Fitting a nanobody to a helical face of a DUF3253 domain-containing protein

The chemical problem on this DUF3253 domain-containing protein is how to cover a low, nonpolar strip of helix that has charged residues all around it. Alanine, valine and leucine offer no side-chain hydrogen bonds, so a binder has to match them by shape while also accommodating the nearby glutamates and arginines.

The target sequence, possibly one domain of the protein, is: MSCVSDEQVRACILVMCAERGTEKSVCPSECARRLAEGHHDAWRGLMAVVREQGAQLAHDGRIHVLQKNQRVDPRTARGPIRYRIARAEQQQQQQQHQHQQQQ

The starting nanobody (VHH) is: QVQLVETGGGLVQPGGSLRLSCTASGFTLSNYDMTWYRQAPGKQRELVAVILSKGGATNYTDSVRGRFTISRDNTKNMVYLQMNSLKPEDTAVYYCNVIPGDSWGQGTQVTVSS

The predicted pose of the binder on its target:
């Protein structure tokens, strides 16, 4: 693996969250370990960028950040967190129920 | 009116290559993170690859890493999956979608058989 860019970190988080599905979650260290592939101690050095990019994905509505299975704000959360893919079904159901001249 | 259409599937020998295409009507694909999924007979649909809307970064599941390449052409409103070094276990119906998204097209059948 060459240089790990912010975009590569985000893509990894998304793929892992999508693999895990809407009912389960992924911890940041799992993402860091996948990104570090083949470099046995390097994953710890990736934890900060993983958490930073996870927070950005949550801000953008792609994933939810969780603590104790409850959605939290990643900017204020302290302690262990997890990531879960945001559900498109809620957006789709909302659109189906209010499919008119909504702006 | 929003539709995702997958094409490019077919029958190929092990070690061969195929290129799948995904087109959409009714929305602009460049605004969305896009994925390819596949579903083999008797199995659950599984994620294959993702490409981000910003920056174009990609990622893959372990089973296809190094063999498949997801790409997009925003001028044609298309997403592609280049599949090289195909194996019998890649046999599946392949689907594209947005993230997050749960509307599915018909998919395109890929069969890898000697």
């Amino acid at each position: 693996m060459s240089c790990v860019s912010d975009e590569q970190v985000r893509a990894c988080i998304l793929v892992m969250c999508a693999e895990r599905g809407t009912e389960k979650s992924v911890c940041p260290s799992e993402c860091a370990r996948r990104l570090a592939e083949g470099h046995h101690d390097a994953w710890r050095g990736l934890m900060a960028v993983v958490r930073e990019q996870g927070a950005q994905l949550a801000h953008d509505g792609r994933i939810h950040v969780l603590q104790k299975n409850q959605r939290v704000d990643p900017r204020t959360a302290r302690g262990p967190i997890r990531y879960r893919i945001a559900r498109a079904e809620q957006q789709q159901q909302q659109q189906q129920h209010q499919h008119q001249q909504q702006q | 009116q929003v539709q995702l259409v997958e094409t490019g599937g077919g029958l190929v020998q092990p070690g061969g290559s195929l290129r799948l295409s995904c087109t959409a009507s009714g929305f602009t694909l460049s605004n969305y993170d896009m994925t390819w999924y596949r579903q083999a007979p008797g199995k659950q649909r599984e994620l294959v690859a993702v490409i981000l809307s910003k920056g174009g970064a990609t990622n893959y599941t372990d089973s296809v890493r190094g063999r498949f390449t997801i790409s997009r052409d925003n001028t044609k409103n298309m997403v592609y999956l280049q599949m090289n070094s195909l194996k019998p276990e890649d046999t599946a119906v392949y689907y594209c979608n947005v993230i997050p998204g749960d509307s599915w097209g018909q998919g395109t059948q890929v069969t890898v058989s000697s």

Nothing here has been assayed: the structures and all effects on binding are a model's predictions. Numbering runs sequentially along each chain and follows no antibody scheme.

At the start, the binder's CDR2 residues Val50, Leu52, Ala57 and Asn59 lie along target Glu7, Ala11, Cys12 and Val15. From the framework, Leu47 meets target Val15 and Ala18, Thr61 rests on target Glu19, and Arg65 sits near the like charge of target Arg34. Asp33 in CDR1 forms a salt bridge with target Arg62. Every mutation is in the binder, and each mutant is made from and compared with the best design so far, which I call the parent.

The first mutant combines Thr58→His and Asn59→Leu in CDR2. Thr58 only grazes target Ala11, while Asn59 lies against target Ala11, Cys12 and Val15. The mutant is a poorer predicted binder, so the parent stays. His58 brushes target Gln8, Leu59 loses target Val15, and the pose shifts, taking binder Thr61 off target Glu19. The lost packing may outweigh a new hydrogen bond from binder Ser53 to target Arg62, but neither mutation can be singled out.

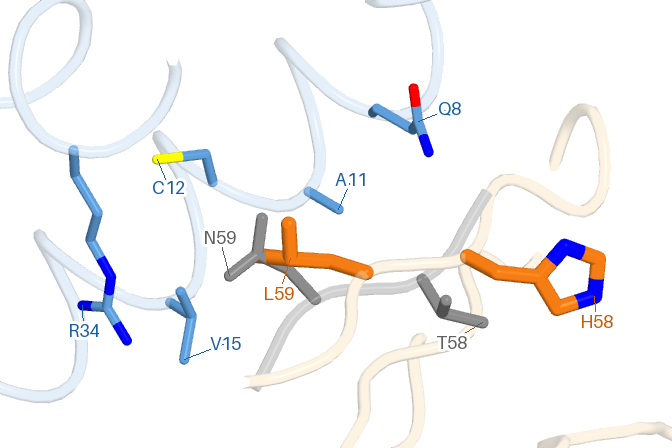
Thr58→His and Asn59→Leu near target Gln8, Ala11, Cys12 and Val15, with old side chains gray, new ones orange and target residues blue. The close-ups each come from a single predicted structure, whose polar contacts are dashed; the text counts only contacts that most of the models share.

Pro100→Tyr changes a CDR3 residue that skims the target at Ala86, Arg87, Ala88 and Gln91. It is predicted to be neutral and is not kept. Tyr100 packs against target Ala18 and Ile85 and hydrogen-bonds to the backbone of that alanine. These gains may only repay the loss of proline's rigidity.

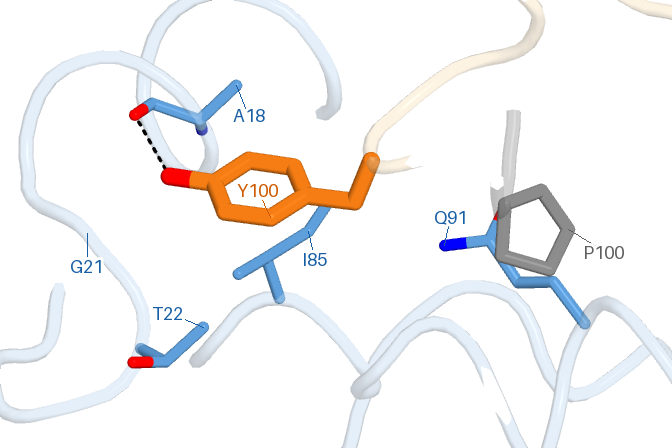
Pro100→Tyr near target Ala18, Ile85 and Gln91, with the parent laid onto the mutant's pose.

Asn31→Ser in CDR1 comes together with Ile99→Phe in CDR3. Asn31 has no lasting contact, and Ile99 just reaches target Arg62 and Ile85. Predicted binding is much stronger, and this mutant becomes the parent. Phe99 lies on target Leu14 and Ala18, with backbone hydrogen bonds to target Arg62 and Gln95, and binder Thr61 gains a hydrogen bond to target Glu19. Ser31 merely brushes target His99. A ring covering nonpolar helix is the likelier explanation, though this pair alone cannot establish that.

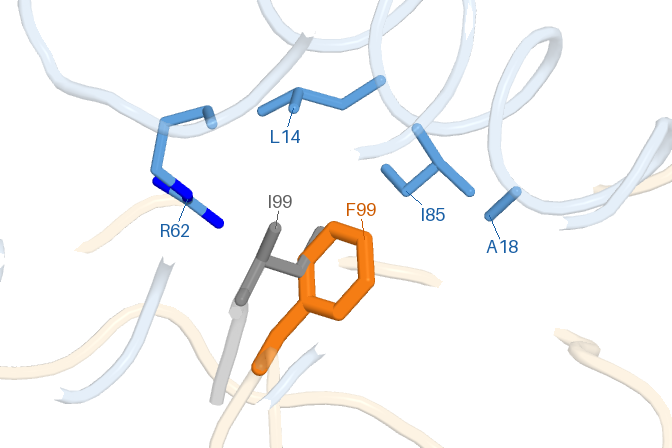
Ile99→Phe among target Leu14, Ala18, Arg62 and Ile85.

Phe99→Lys replaces the ring on target Leu14 and Ala18 with a flexible, positively charged chain. Predicted binding is much weaker, and Phe99 stays. The model finds no reliable pose, so there are no new contacts to read. Burying a charge on nonpolar surface close to target Arg62 would plausibly be costly.

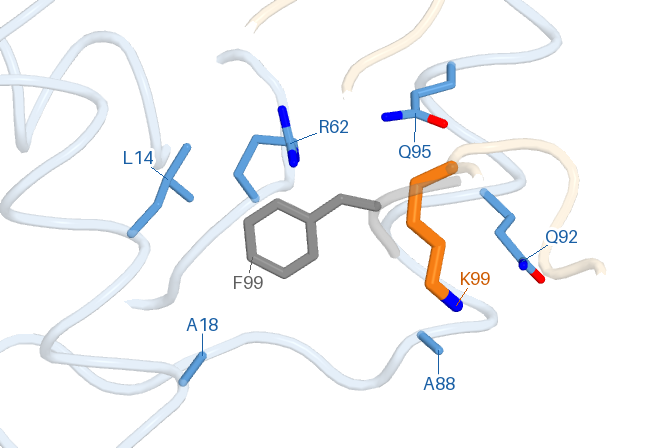
Phe99→Lys laid onto the parent's pose, near target Leu14, Ala18 and Arg62.

Tyr32→Arg alters a CDR1 residue in light contact with target Gln95 and His99. The mutant underperforms in silico and is dropped. Arg32 keeps only a faint contact with target Gln95. So small a change does not explain the result; the tyrosine may help support the binder's own loops.

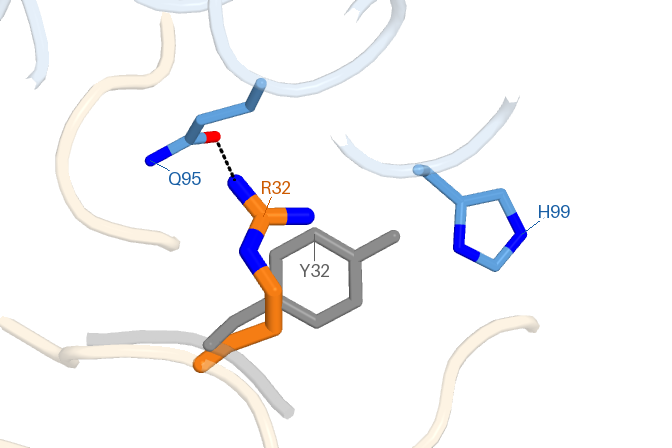
Tyr32→Arg beside target Gln95 and His99.

Val50→Leu adds one carbon to a CDR2 side chain that rests on target Val15. The mutant is a better predicted binder and takes over as parent. Leu50 keeps that contact and also reaches target Ala11 and Leu14. These residues sit on neighboring turns of the same helical face, so the longer side chain probably fills space that valine leaves open.

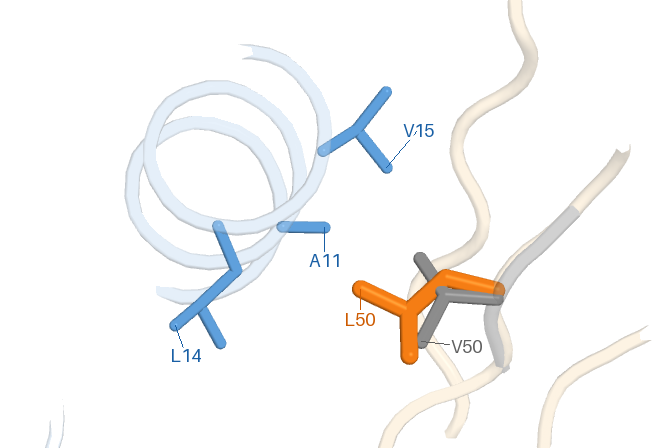
Val50→Leu against target Ala11, Leu14 and Val15.

Pro100→Leu removes a proline that, in this parent, sits against target Ala88 and Gln91 and has a backbone hydrogen bond to target Gln92. Predicted binding is essentially unchanged, and the proline stays. Leu100 meets target Ile85, Arg87 and Gln91, and binder Phe99 also picks up target Ile85, but the hydrogen bond is gone. It looks like an even trade.

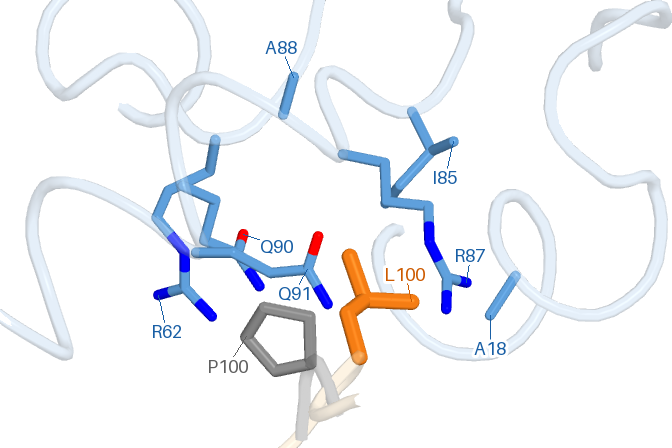
Pro100→Leu near target Ile85, Arg87, Ala88 and Gln91.

Asn59→Phe is paired with Pro100→Glu. Asn59 covers target Ala11, Cys12 and Val15, and Pro100 contacts target Ala88, Gln91 and Gln92. The pair is predicted to be deleterious and is not carried forward. Phe59 keeps the old partners and adds target Arg34, while Glu100 forms a salt bridge with target Arg87 and packs against target Ile85. The contacts look richer and do not account for the loss, although a shift in pose hints that the new side chains fit at some cost.

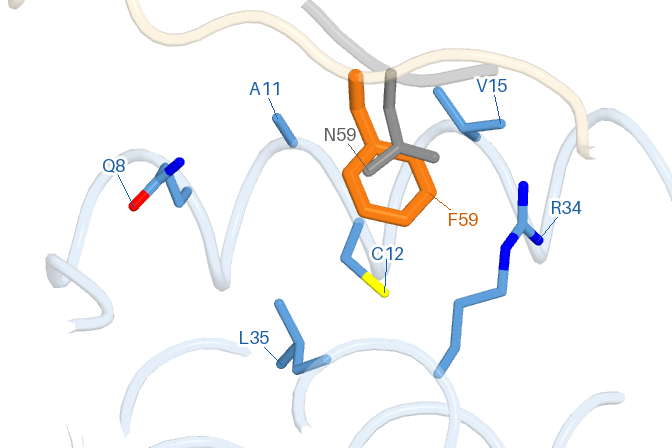
Asn59→Phe near target Ala11, Cys12, Val15 and Arg34.

Asp33→Pro and Asp102→Tyr remove two negative charges. Asp33 pairs with target Arg62, whereas Asp102 in CDR3 hardly reaches target Gln92. This is a far poorer predicted binder, and the parent stands. The nanobody docks differently, with Pro33 on target Glu7 and Ala11 and Tyr102 on target Val15 and Glu19. Losing the salt bridge may release the original orientation, though a proline-distorted loop or the new tyrosine could also contribute.

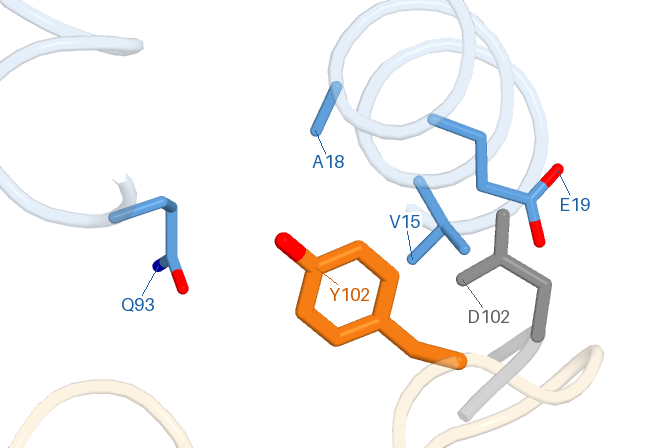
Asp102→Tyr near target Val15, Ala18 and Glu19, with the parent laid onto the mutant's pose.

Leu50→Val is combined with Pro100→Leu. Leu50 spans target Ala11, Leu14 and Val15, and Pro100 lies against target Ala88 and Gln91. The mutant underperforms badly in silico and is discarded. Val50 reaches only target Val15, while Leu100 meets target Ile85 and Gln91. Since Pro100→Leu alone is neutral, the shorter side chain at 50 is the likely cause. The loss is larger than the earlier gain from leucine, so the two mutations may not simply add.

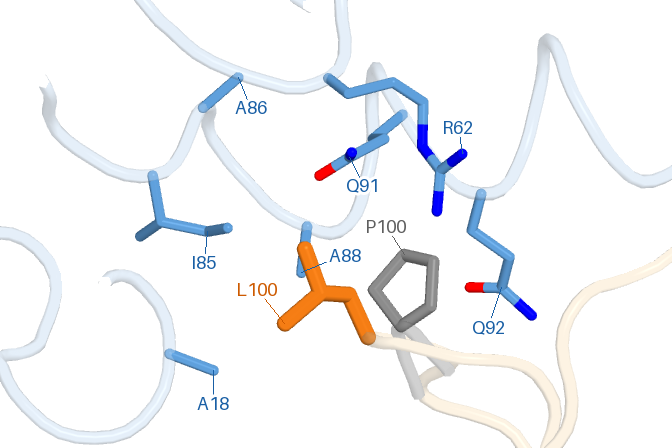
Pro100→Leu near target Ile85, Ala88, Gln91 and Gln92.

Tyr32→Ser and Thr58→Tyr change two peripheral residues: Tyr32 has no persistent target contact in this parent, and Thr58 grazes target Ala11. Predicted binding is far weaker, so neither is kept. No dependable pose emerges. Serine might leave CDR1 less well supported, or the new tyrosine might crowd the helix, but the parent's contacts cannot settle it.

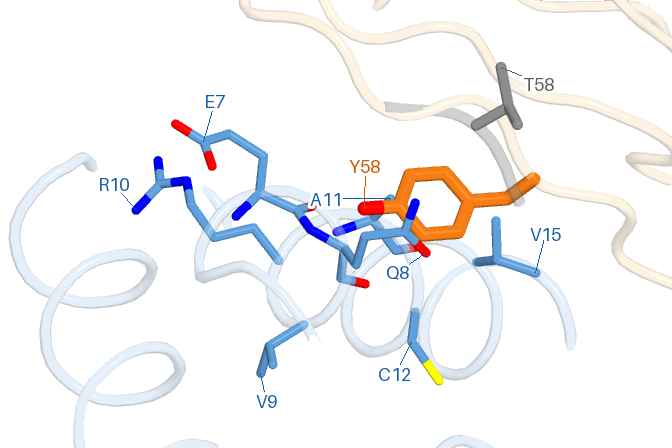
Thr58→Tyr laid onto the parent's pose, near target Gln8, Ala11 and Cys12.

Asp33→His comes with Lys54→Arg. Asp33 holds the salt bridge to target Arg62, and Lys54 in CDR2 lightly touches target Glu7. The mutant is a poorer predicted binder and is set aside. It adopts another pose, with His33 packed against target Arg34 and hydrogen-bonded to its backbone. Arg54 pairs with target Glu37 but also sits near the positive charge of target Arg34. The new salt bridge apparently does not make up for the arrangement that is lost.

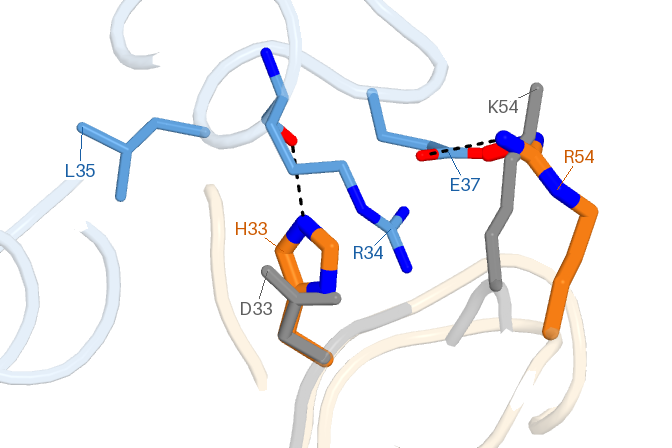
Asp33→His and Lys54→Arg near target Arg34, Leu35 and Glu37, with the parent laid onto the mutant's pose.

Leu50→Tyr and Asn59→Ile change residues that together cover target Ala11, Cys12, Leu14 and Val15. The combination is predicted to be strongly deleterious, and the parent is retained. The model cannot place this mutant with confidence. Tyrosine may be too large and polar for the space leucine fills, and a β-branched isoleucine may fit poorly at 59; either could be responsible.

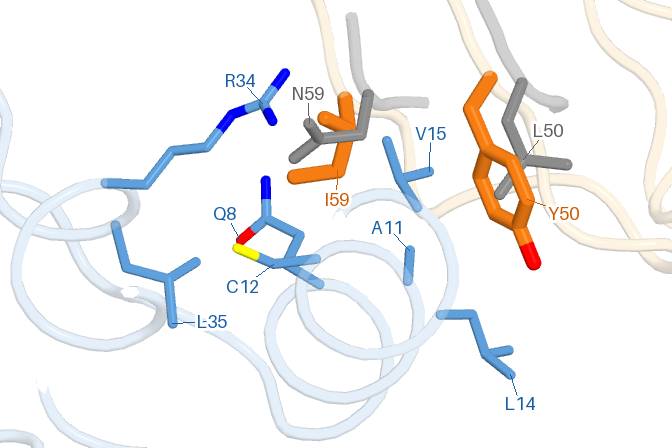
Leu50→Tyr and Asn59→Ile near target Ala11, Cys12, Leu14 and Val15.

Tyr32→Lys and Asp33→Asn make CDR1 more positive. Tyr32 has no steady partner, while Asp33 pairs with target Arg62. Predicted binding is much weaker, and the mutant is dropped. It has no trustworthy pose. Asparagine keeps roughly the shape of aspartate without its charge, which suggests that the charge matters, although the lysine next door confounds the comparison.

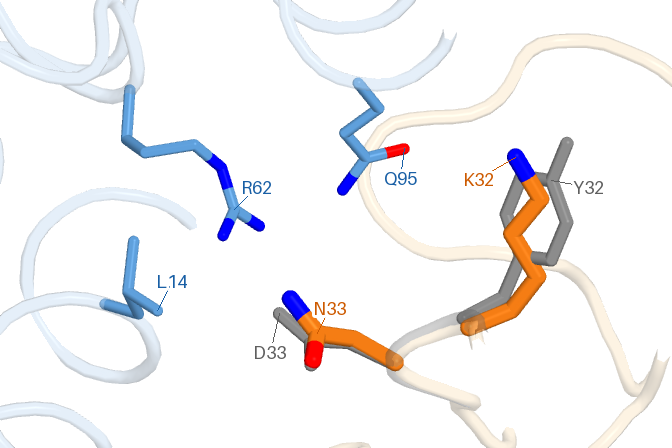
Tyr32→Lys and Asp33→Asn laid onto the parent's pose, near target Leu14, Arg62 and Gln95.

Leu52→Phe enlarges a CDR2 side chain lying on target Glu7 and Ala11. The result is a far poorer predicted binder, so Leu52 stays. Phe52 contacts target Arg10, Ala11 and Leu14 and leaves target Glu7. The contacts alone do not explain so large a loss, but the ring may intrude where binder Leu50 and Phe99 already cover target Leu14.

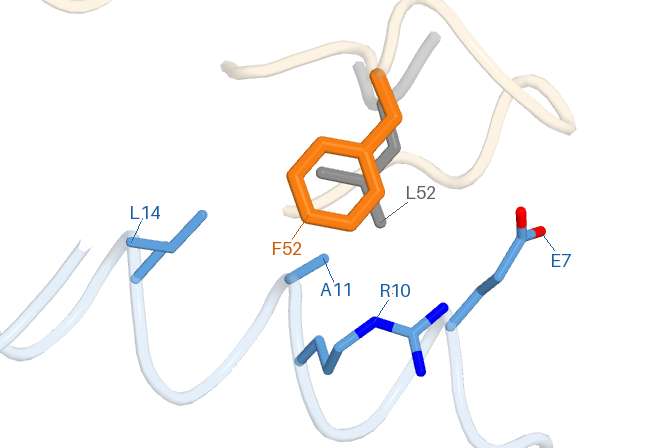
Leu52→Phe beside target Glu7, Arg10, Ala11 and Leu14.

Pro100→Trp puts the largest side chain in place of the proline that contacts target Ala88, Gln91 and Gln92. The mutant performs about like the parent in silico and is not adopted. Trp100 settles on target Ala18 and Ile85, and binder Phe99 also gains target Ile85. This position seems open enough for very different side chains to find comparable contacts.

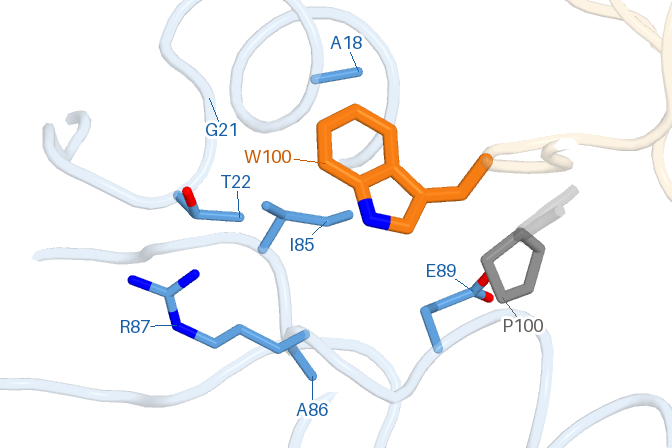
Pro100→Trp near target Ala18, Ile85 and Arg87.

Phe99→Ile restores the starting residue where the ring covers target Leu14 and Ala18, leaving binder Ser31 and Leu50 in place. Predicted binding is weaker, and the phenylalanine is kept. Ile99 only skims target Leu14, Ala18 and Arg62, although binder Leu47 regains target Ala18. This isolates a contribution from Phe99, probably through its reach and broad face, without showing whether Ser31 adds anything.

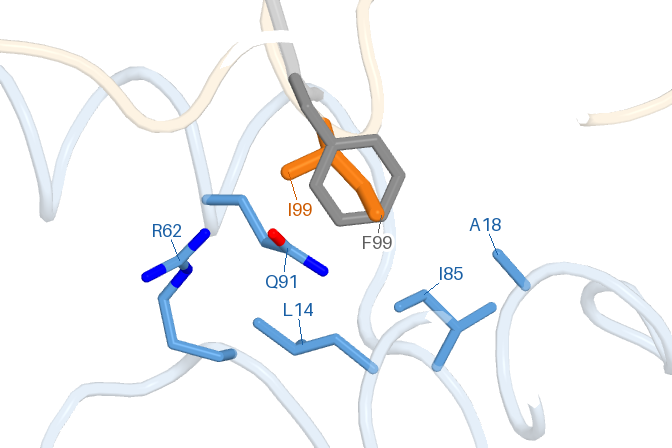
Phe99→Ile among target Leu14, Ala18, Arg62 and Ile85.

Leu52→Phe and Ala57→Tyr place two rings near the start of the target helix, where Leu52 meets target Glu7 and Ala11 and Ala57 meets target Glu7 and Gln8. The mutant underperforms heavily in silico and is rejected. No convincing pose is found. Crowding is a reasonable guess, but Phe52 is already very costly alone, so the effect of Tyr57 is unknown.

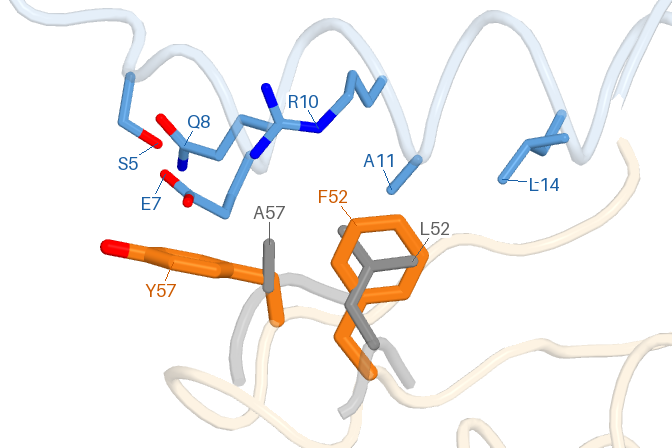
Leu52→Phe and Ala57→Tyr near target Glu7, Gln8, Arg10 and Ala11.

Asp33→Tyr and Lys54→Thr replace the partner of target Arg62 and a lysine that grazes target Glu7. The pair is predicted to be strongly deleterious, leaving the parent in place. The docking is too uncertain to interpret. Loss of the salt bridge would fit every mutant that replaces Asp33, though each of them carries a second mutation.

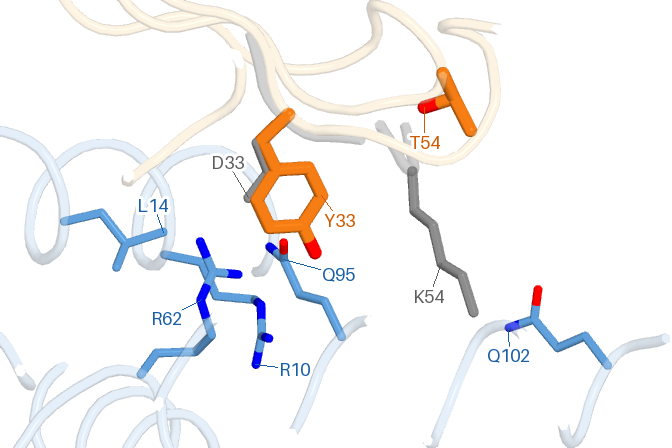
Asp33→Tyr and Lys54→Thr laid onto the parent's pose, near target Arg10, Leu14 and Arg62.

The best design overall carries Asn31→Ser, Val50→Leu and Ile99→Phe. It is a far better predicted binder than the start, and its interface is modelled with confidence.

Its sequence is: QVQLVETGGGLVQPGGSLRLSCTASGFTLSSYDMTWYRQAPGKQRELVALILSKGGATNYTDSVRGRFTISRDNTKNMVYLQMNSLKPEDTAVYYCNVFPGDSWGQGTQVTVSS

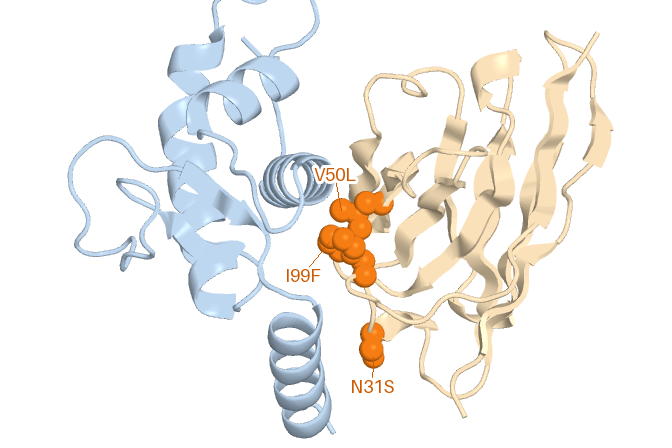
The final complex, with the target pale blue, the binder pale orange and the side chains that differ from the start as orange spheres.

What the predictions favor on this target is nonpolar side chains of the right size along the helix. The clearest evidence is for leucine at binder position 50, across target Ala11, Leu14 and Val15, and phenylalanine at 99, over target Leu14 and Ala18. Binder Leu52, Ala57 and Asn59 complete the fit from target Glu7 to Val15 and are best left compact, although 57 and 59 are only ever changed in pairs.

Around that core, the predictions favor keeping binder Asp33 opposite target Arg62. The framework supplies the other polar edge in the final model: binder Thr61 hydrogen-bonds to target Glu19, binder Tyr60 has a backbone hydrogen bond with target Arg34, and binder Asp62 and Arg65 form salt bridges with target Arg34 and Glu37, respectively. No mutant tests these framework residues directly.

The changes to avoid are a positive charge at 99, shorter side chains at 50 or 99, extra aromatic bulk in CDR2, and the replacement of Asp33 or of Tyr32, despite the latter's scant contact. Position 100 accepts tyrosine, leucine or tryptophan with no predicted gain, so new contacts alone are not a reason to keep a mutation. The modelled gains come with covering the helix more fully while preserving the pose.